User: The target is a type II toxin-antitoxin system RelE family toxin from Eggerthellaceae.

Target sequence: MGFKLQLEKNFVKHYRKLTAVERGMVDDKLRILARDPWHPSLRTKRIQGTGEFEVSVNMDIRMAIVFEGDKLIIMLDIDHHDKLLRRRSSR

Starting nanobody, numbered sequentially like the target: QVQLVESGGGLVQAGGSLRLSCAASGFTFPILIVYWYRQAPGKEREWVAAIFWDTGITEYADSVKGRFTISRDNAKNTVYLQMNSLKPEDTAVYYCYVLSRGLYWGQGTQVTVSA

Predicted structure:
């Protein structure tokens, strides 16, 4: 009936560095993500060359996720777009 | 089993005060941030206040700054929202929201401010 979200160390670390306004936007998107990871507002798409997905918070901030079965999403990382893709796609 | 129990809501006249509590239990990982959110009838849930558990740093929405104070008691794993100078537009269900290794919402407590 939805997904449980599990936050990894890098996600928490980078989330704490966001501004209060940015964290509020992230928290709104996390609520949507837990109910429907394919909701249009999330713009969820695969990160090329990986088993991971990119989720949009706003025009700049992105989250990296992976699905663990059909009930759990692992929140791997969050950052501004270019930094996030550099860390996730260069592997 | 993680539990969040909000309390302290009720009916109060404009200009009055209420203190909300959110008691957290069953966490096996450290609590990192605790928030208060509220949702008025027919409106989207909105952020009210936040406290970082380790530092005690607090943040507030502009609509409540100077009137509301978030605080914590580490020994009791409890977060408080002191609400002063209440206005009818503060009427809402107030939710505590805890960020730890996962994301946890309380059931909410009703606050009603009469004119």
């Amino acid at each position: 009936m939805g997904f449980k979200l599990q936050l990894e160390k890098n996600f928490v670390k980078h989330y704490r560095k966001l501004t209060a306004v940015e964290r509020g936007m992230v928290d709104d998107k996390l609520r949507i993500l837990a109910r429907d990871p394919w909701h249009p507002s999330l713009r969820t798409k695969r990160i090329q060359g990986t088993g991971e997905f990119e989720v949009s918070v706003n025009m700049d901030i992105r989250m990296a996720i992976v699905f663990e079965g059909d009930k759990l999403i692992i929140m791997l990382d969050i950052d501004h777009h270019d930094k996030l893709l550099r860390r996730r796609s260069s592997r | 089993q993680v539990q969040l129990v909000e309390s302290g809501g009720g009916l109060v006249q404009a200009g009055g005060s209420l203190r909300l509590s959110c008691a957290a239990s069953g966490f096996t990982f450290p609590i990192l941030i605790v928030y208060w959110y509220r949702q008025a009838p027919g409106k989207e849930r909105e952020w009210v206040a936040a406290i970082f558990w380790d530092t005690g740093i607090t943040e507030y929405a502009d609509s409540v700054k100077g009137r509301f104070t978030i605080s914590r008691d580490n020994a009791k794993n409890t977060v408080y929202l002191q609400m002063n100078s209440l206005k009818p537009e503060d009427t809402a269900v107030y939710y505590c929201y805890v960020l730890s290794r996962g994301l946890y919402w309380g059931q909410g407590t009703q606050v009603t401010v009469s004119a």

Advisor: All structures and outcomes here are computed, so each verdict reflects a predicted interface and not a measured affinity.

User: The first round is Gly102→Glu in the binder's CDR3, where glycine grazes target Leu5. What happens?

Advisor: Predicted affinity is essentially unchanged. The glutamate packs against target Lys4 and forms a salt bridge with it, apparently for no net gain. The starting sequence remains the working design.

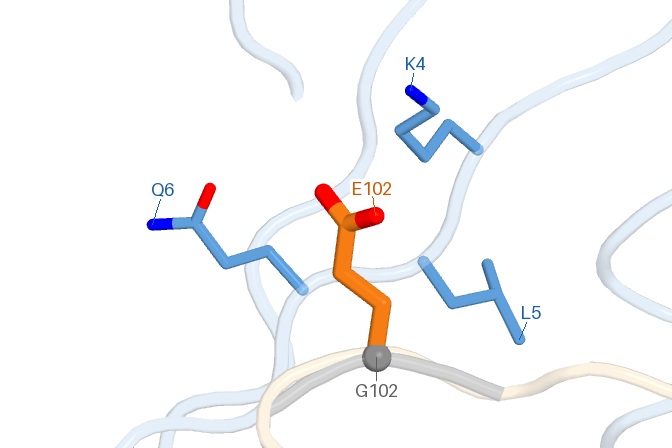
Gly102→Glu near target Lys4, Leu5 and Gln6, with the old side chain gray, the new one orange and target residues blue. In every panel, a dashed line is a polar contact in that particular model; the text goes by what most predictions agree on, which may be fewer bonds.

User: In CDR1, Ile33 rests against target Tyr15. What does Ile33→Ser do?

Advisor: The modelled interface improves greatly, and this becomes the working design. Ser33 hydrogen-bonds to target Asp27, and the pose shifts. Binder Leu32 now packs on target Tyr15, while binder Tyr37 trades its hydrogen bond with target Asp27 for one with Asp28 and meets Arg31. Binder Tyr35 loses its bond to target Tyr15, and binder Phe52 leaves target Arg16. A small hydroxyl probably suits the nearby carboxylate and lets the nanobody reseat.

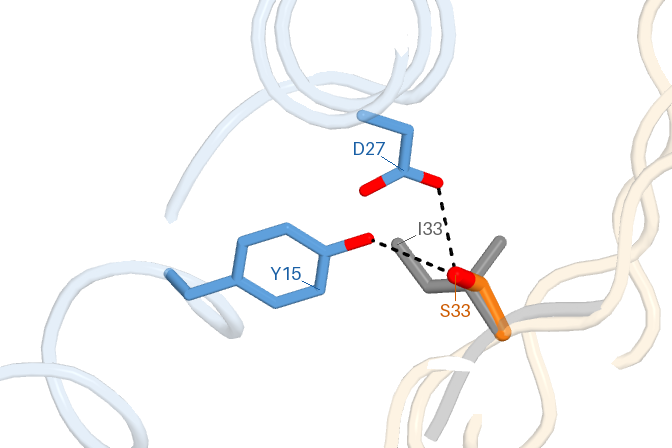
Ile33→Ser with target Tyr15 and Asp27, the old binder laid onto the new pose.

User: What about Leu99→Phe, Ser100→Asp and Gly102→Pro together? In this CDR3 stretch, Leu99 packs on target Leu7, Tyr15 and Leu30, Ser100 skims Leu7, and Gly102 skims Leu5 and Leu7.

Advisor: The combination is computed to be strongly unfavorable, and no reliable pose emerges. Phenylalanine may crowd the hydrophobic patch, or proline may distort the loop, but the effects cannot be separated.

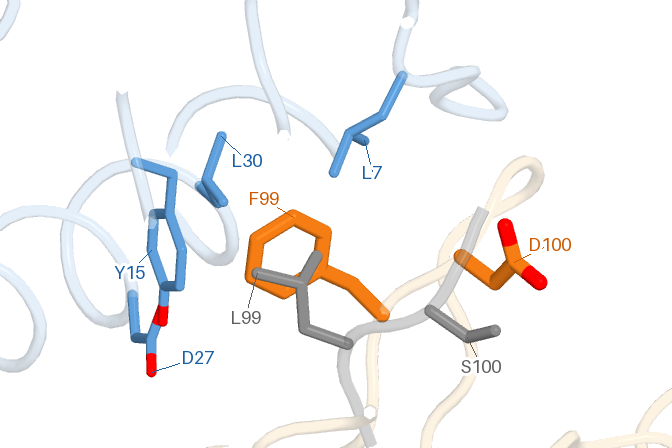
Leu99→Phe and Ser100→Asp laid onto the earlier pose, with target Leu7, Tyr15, Asp27 and Leu30.

User: And Ser100→Leu alone, given the serine's slight contact with target Leu7?

Advisor: That variant is predicted to bind more weakly, so serine stays. Leucine also only brushes target Leu7, and the contacts do not explain the loss.

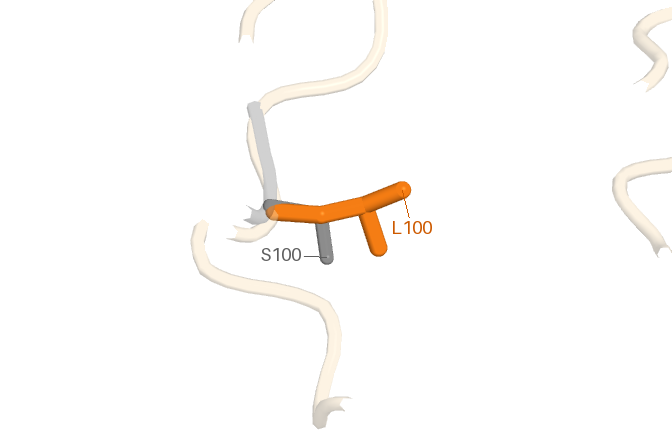
Ser100→Leu, with no target residue near enough to be drawn.

User: Gly102 sits at the edge of target Leu5 and Leu7. How does Gly102→Arg fare?

Advisor: Predicted affinity decreases sharply. Arginine packs on target Leu5 and Gln6 and hydrogen-bonds to Gln6, but it brings positive charge close to target Lys4, and binder Leu103 loses contact with target Arg31. Repulsion is a plausible cause, since glutamate was tolerated here in the starting design.

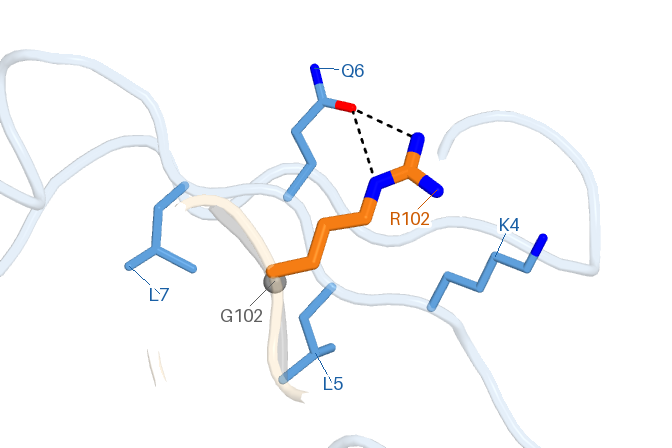
Gly102→Arg beside target Lys4, Leu5, Gln6 and Leu7.

User: This round combines Pro30→Ala, Arg101→Lys and Gly102→Gln. Pro30, in CDR1, grazes target Arg16. Arg101 packs on target Gln6 and shares a backbone hydrogen bond with Leu7, and Gly102 has only its faint contacts.

Advisor: The modelled interface deteriorates, and the working design stands. Ala30 and Lys101 reproduce the old contacts, and Gln102 adds packing on target Lys4. Nothing there accounts for the decline or singles out one substitution.

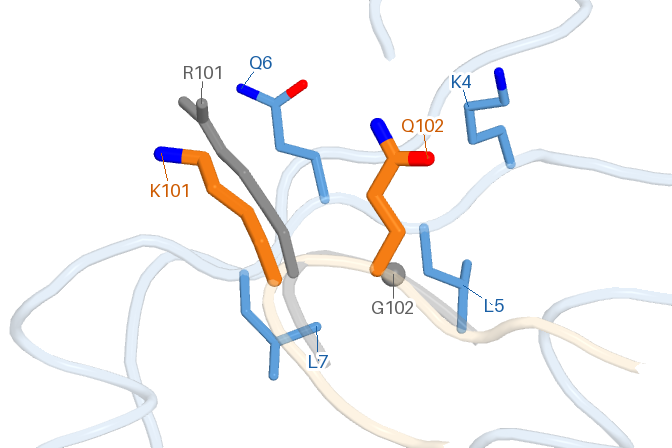
Arg101→Lys and Gly102→Gln with target Lys4, Leu5, Gln6 and Leu7.

User: What of Phe29→Trp, Tyr35→His and Arg101→Ile? In CDR1, Phe29 has no steady contact, while Tyr35 packs on target Asp27 and hydrogen-bonds to its backbone. Arg101 lies against target Gln6 and Leu7.

Advisor: This variant is predicted to bind more tightly, and all three substitutions carry forward. Trp29 reaches target Lys9 and Val12, His35 packs and hydrogen-bonds with target Asp27, and Ile101 preserves the arginine's contacts. Binder Tyr97 gains a hydrogen bond to the backbone of target Asp27, and binder Trp105 replaces Leu103 against target Arg31. The larger ring at 29 or the smaller one at 35 could help, though neither is isolated.

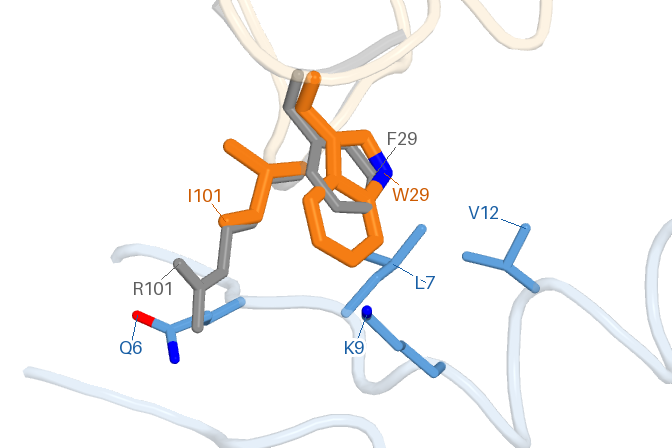
Arg101→Ile and Phe29→Trp with target Gln6, Leu7, Lys9 and Val12.

User: In CDR2, Asp54 forms a salt bridge with target Arg23. What follows from Asp54→Leu?

Advisor: A large decrease in predicted affinity follows, and the model cannot place the binder with confidence. Leucine offers no charge to pair with the arginine, which probably explains it.

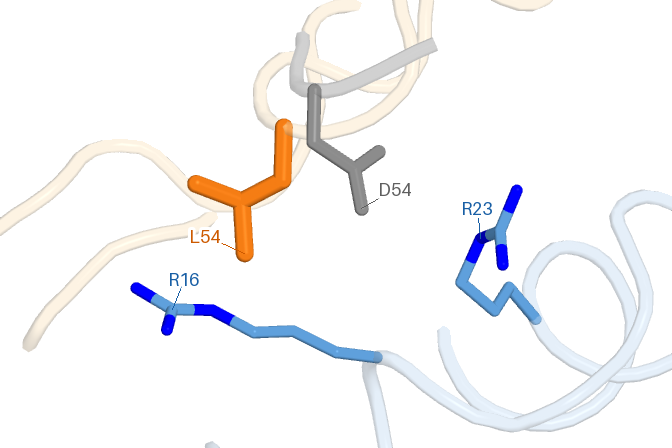
Asp54→Leu near target Arg16 and Arg23.

User: Nearby, binder Phe52 packs on target Ala20 and Arg23. What about Phe52→Ile?

Advisor: It is computed to be highly unfavorable, leaving the binding geometry uncertain. A shorter, branched side chain likely cannot cover this helical surface as the flat ring does.

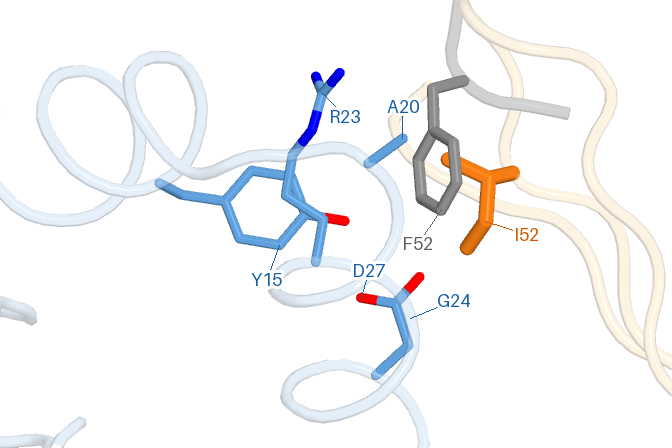
Phe52→Ile with target Tyr15, Ala20, Arg23, Gly24 and Asp27.

User: Suppose Phe52→Tyr comes with Ser100→Pro and Leu103→Ile. Phe52 covers target Ala20 and Arg23, Ser100 brushes Leu7, and Leu103, in CDR3, packs on Leu5 and Leu30.

Advisor: The modelled interface deteriorates severely, with no dependable pose. An added hydroxyl, a stiffer loop or altered branching could each interfere, so tyrosine alone cannot be judged.

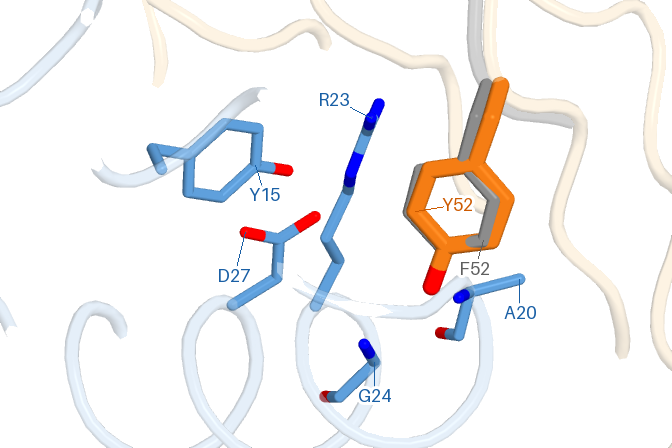
Phe52→Tyr laid onto the earlier pose, with target Tyr15, Ala20, Arg23, Gly24 and Asp27.

User: Leu32, in CDR1, lies against target Val12 and Tyr15. How does Leu32→Asn turn out?

Advisor: The variant is predicted to bind far more weakly, and its placement is unresolved. Asparagine is similar in size but polar, which suggests that this spot needs hydrophobic packing.

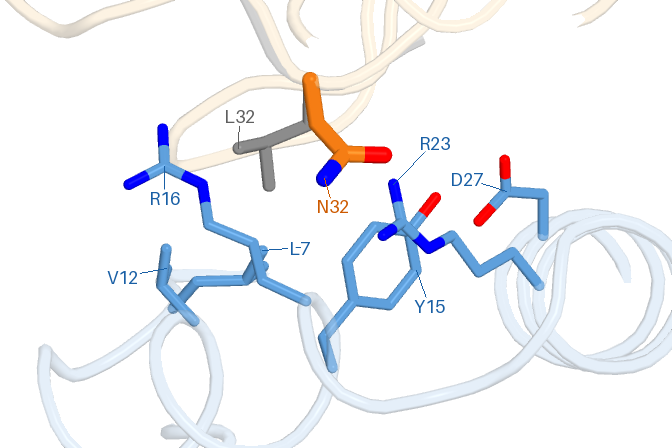
Leu32→Asn laid onto the earlier pose, with target residues including Val12, Tyr15 and Arg16.

User: Binder Ser33 hydrogen-bonds to target Asp27. What does Ser33→Lys give?

Advisor: Predicted affinity decreases steeply, and no convincing complex forms in the model. Lysine could in principle pair with aspartate, but it is probably too long for a site where serine also outperforms isoleucine.

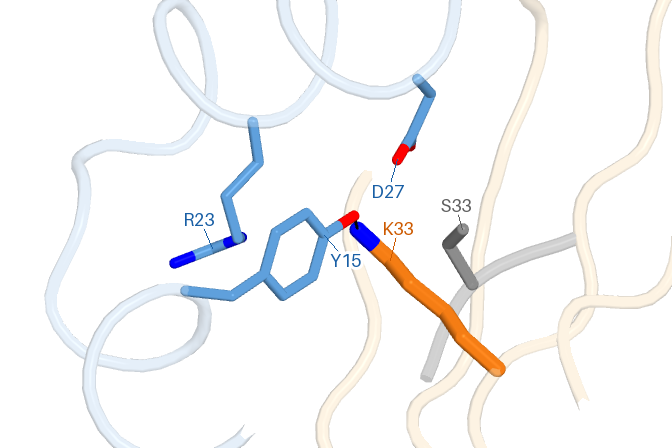
Ser33→Lys with target Tyr15, Arg23 and Asp27.

User: Now take Leu32→Phe, His35→Tyr and Leu99→Ser. Leu32 contacts target Val12 and Tyr15, His35 packs and hydrogen-bonds with Asp27, and Leu99 meets Leu7, Tyr15 and Leu30.

Advisor: Together they are computed to be very unfavorable, without a trustworthy pose. Serine may leave the hydrophobic patch uncovered, and the larger rings may crowd their neighbors, but their shares are unknown.

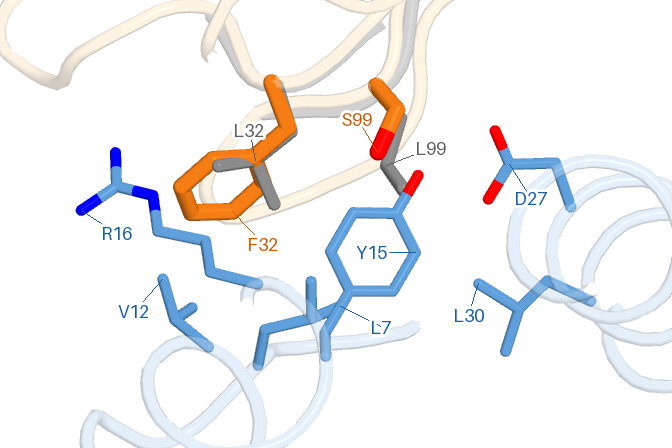
Leu32→Phe and Leu99→Ser laid onto the earlier pose, with target residues including Leu7, Val12, Tyr15 and Leu30.

User: And His35→Glu, Glu59→Ile and Leu99→Trp? His35 and Leu99 have those same contacts, while Glu59, in CDR2, just reaches target Ala20 and Val21.

Advisor: The modelled interface deteriorates drastically, and the binder's position becomes uncertain. Glutamate at 35 might repel target Asp27, and tryptophan might overfill the leucine's space, though any of the three could contribute.

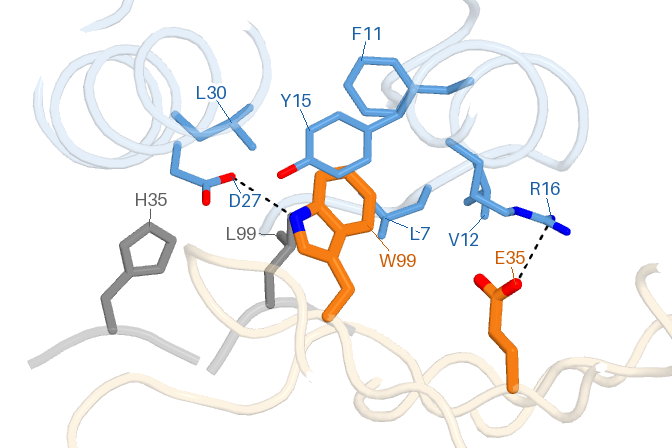
Leu99→Trp and His35→Glu with target residues including Leu7, Tyr15, Asp27 and Leu30.

User: What does Glu59→Leu do by itself, at that light contact with target Ala20 and Val21?

Advisor: It is predicted to bind much more weakly, with no settled pose. Such faint contacts do not explain the loss. One possibility is that the negative charge complements this arginine-rich face, since Glu59 pairs with target Arg23 in the starting design.

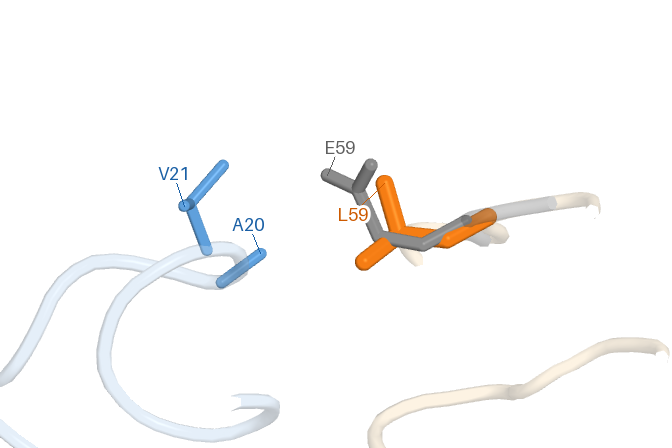
Glu59→Leu beside target Ala20 and Val21.

User: Binder Leu103 nestles against target Leu5 and Leu30. What about Leu103→Glu?

Advisor: The substitution is computed to be deeply unfavorable, and the model finds no credible arrangement. Burying a carboxylate against leucines would likely cost both its hydration and the hydrophobic contact.

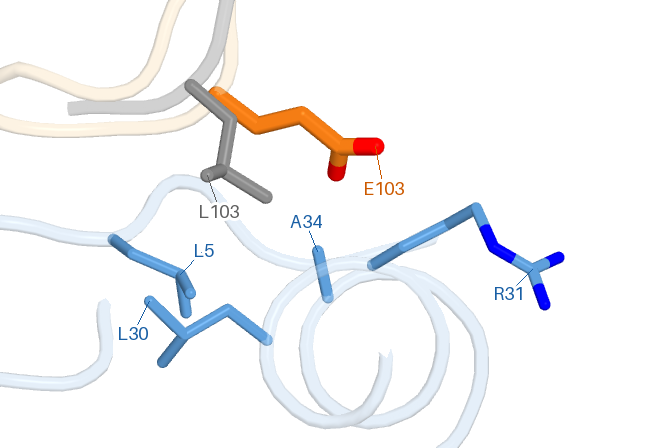
Leu103→Glu laid onto the earlier pose, with target Leu5, Leu30, Arg31 and Ala34.

User: This round joins Ser33→Gly, Thr55→Ile and Ser100→Arg. Ser33 bonds to target Asp27, Thr55 in CDR2 grazes Arg23, and Ser100 grazes Leu7.

Advisor: Predicted affinity decreases greatly, and the pose is left in doubt. Glycine removes the hydroxyl that bonds to target Asp27, which may matter, but the other substitutions could also be responsible.

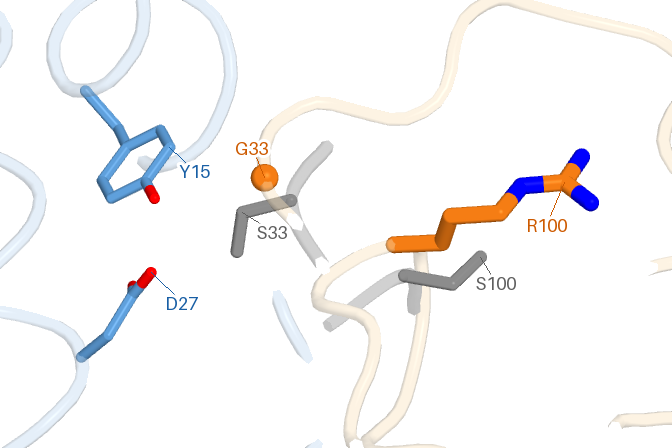
Ser33→Gly and Ser100→Arg with target Tyr15 and Asp27.

User: Ile101 packs on target Gln6 and makes the backbone hydrogen bond with Leu7. What happens with Ile101→Arg, the starting residue?

Advisor: Predicted affinity increases, and arginine rejoins the working design. The contacts are the same, so they do not reveal why. The result does suggest that the earlier three-substitution gain came from binder Trp29, His35 or both, in spite of the isoleucine.

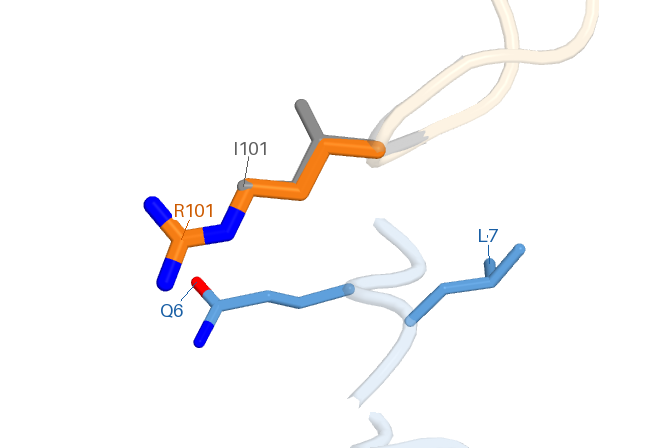
Ile101→Arg with target Gln6 and Leu7.

User: Binder His35 packs on target Asp27 and hydrogen-bonds to it. How does His35→Gly fare?

Advisor: The modelled interface improves, and the substitution is kept. Glycine makes no steady contact, but binder Trp47 now packs on target Gly24 and Asp27, and binder Leu32 reaches target Arg16. Meanwhile, binder Trp29 leaves target Val12, and binder Tyr97 loses its bond to the backbone of target Asp27. Removing the ring probably makes room for the target helix to settle against the framework.

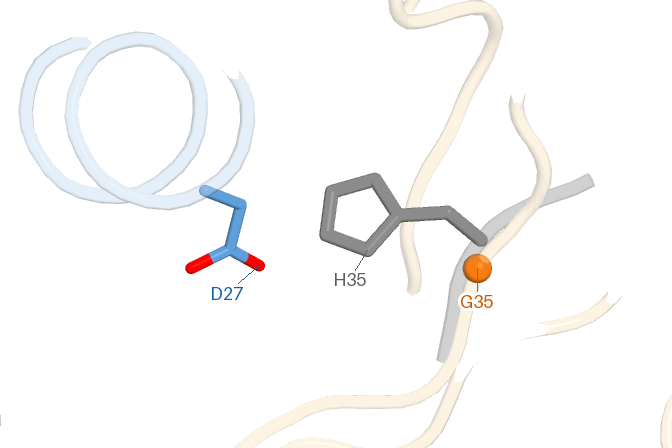
His35→Gly near target Asp27.

User: Which design is best overall, and what does this target want from a binder?

Advisor: The best carries Phe29→Trp, Ile33→Ser and Tyr35→Gly. It has a confidently modelled interface and is predicted to bind far more tightly than the starting nanobody.

Final sequence: QVQLVESGGGLVQAGGSLRLSCAASGFTWPILSVGWYRQAPGKEREWVAAIFWDTGITEYADSVKGRFTISRDNAKNTVYLQMNSLKPEDTAVYYCYVLSRGLYWGQGTQVTVSA

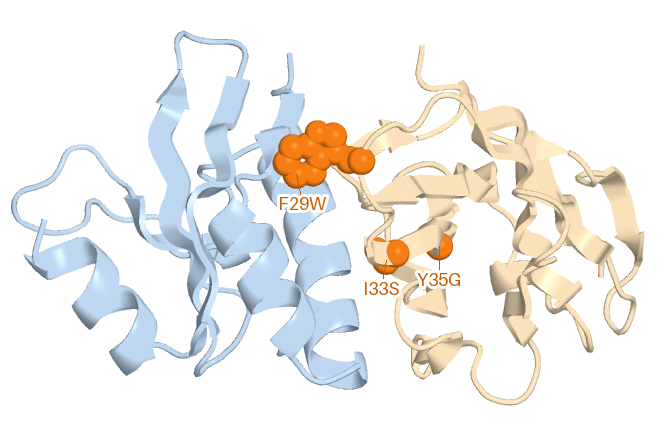
The final complex, with the target pale blue, the binder pale orange and side chains that differ from the start as orange spheres.

The predictions favor hydrophobic cover from the binder's leucines: Leu32 on target Val12, Tyr15 and Arg16, Leu99 on target Leu7, Tyr15 and Leu30, and Leu103 on target Leu5 and Leu30. The evidence for Leu99 is less direct, since it changes only in combinations.

Around target Asp27, they favor small residues. Binder Ser33 hydrogen-bonds to both target Tyr15 and Asp27 in the final model, and Gly35 appears to leave room for framework Trp47. Binder Tyr97 also bonds to target Asp27, while binder Tyr37 and Arg45 pack on target Arg31. Trp29 is retained, but its own benefit is unproven.

On the helix bearing target Ala20, Val21 and Arg23, they favor the binder's flat Phe52 ring, Asp54 for the salt bridge, and Glu59. Along the target strand, binder Arg101 is preferred to isoleucine, although both allow the backbone bond to target Leu7.

The predictions argue against polar replacements for binder Leu32 and Leu103, bulk at 33, leucine at 100, hydrophobic replacements for the acids at 54 and 59, and positive charge at 102 beside target Lys4.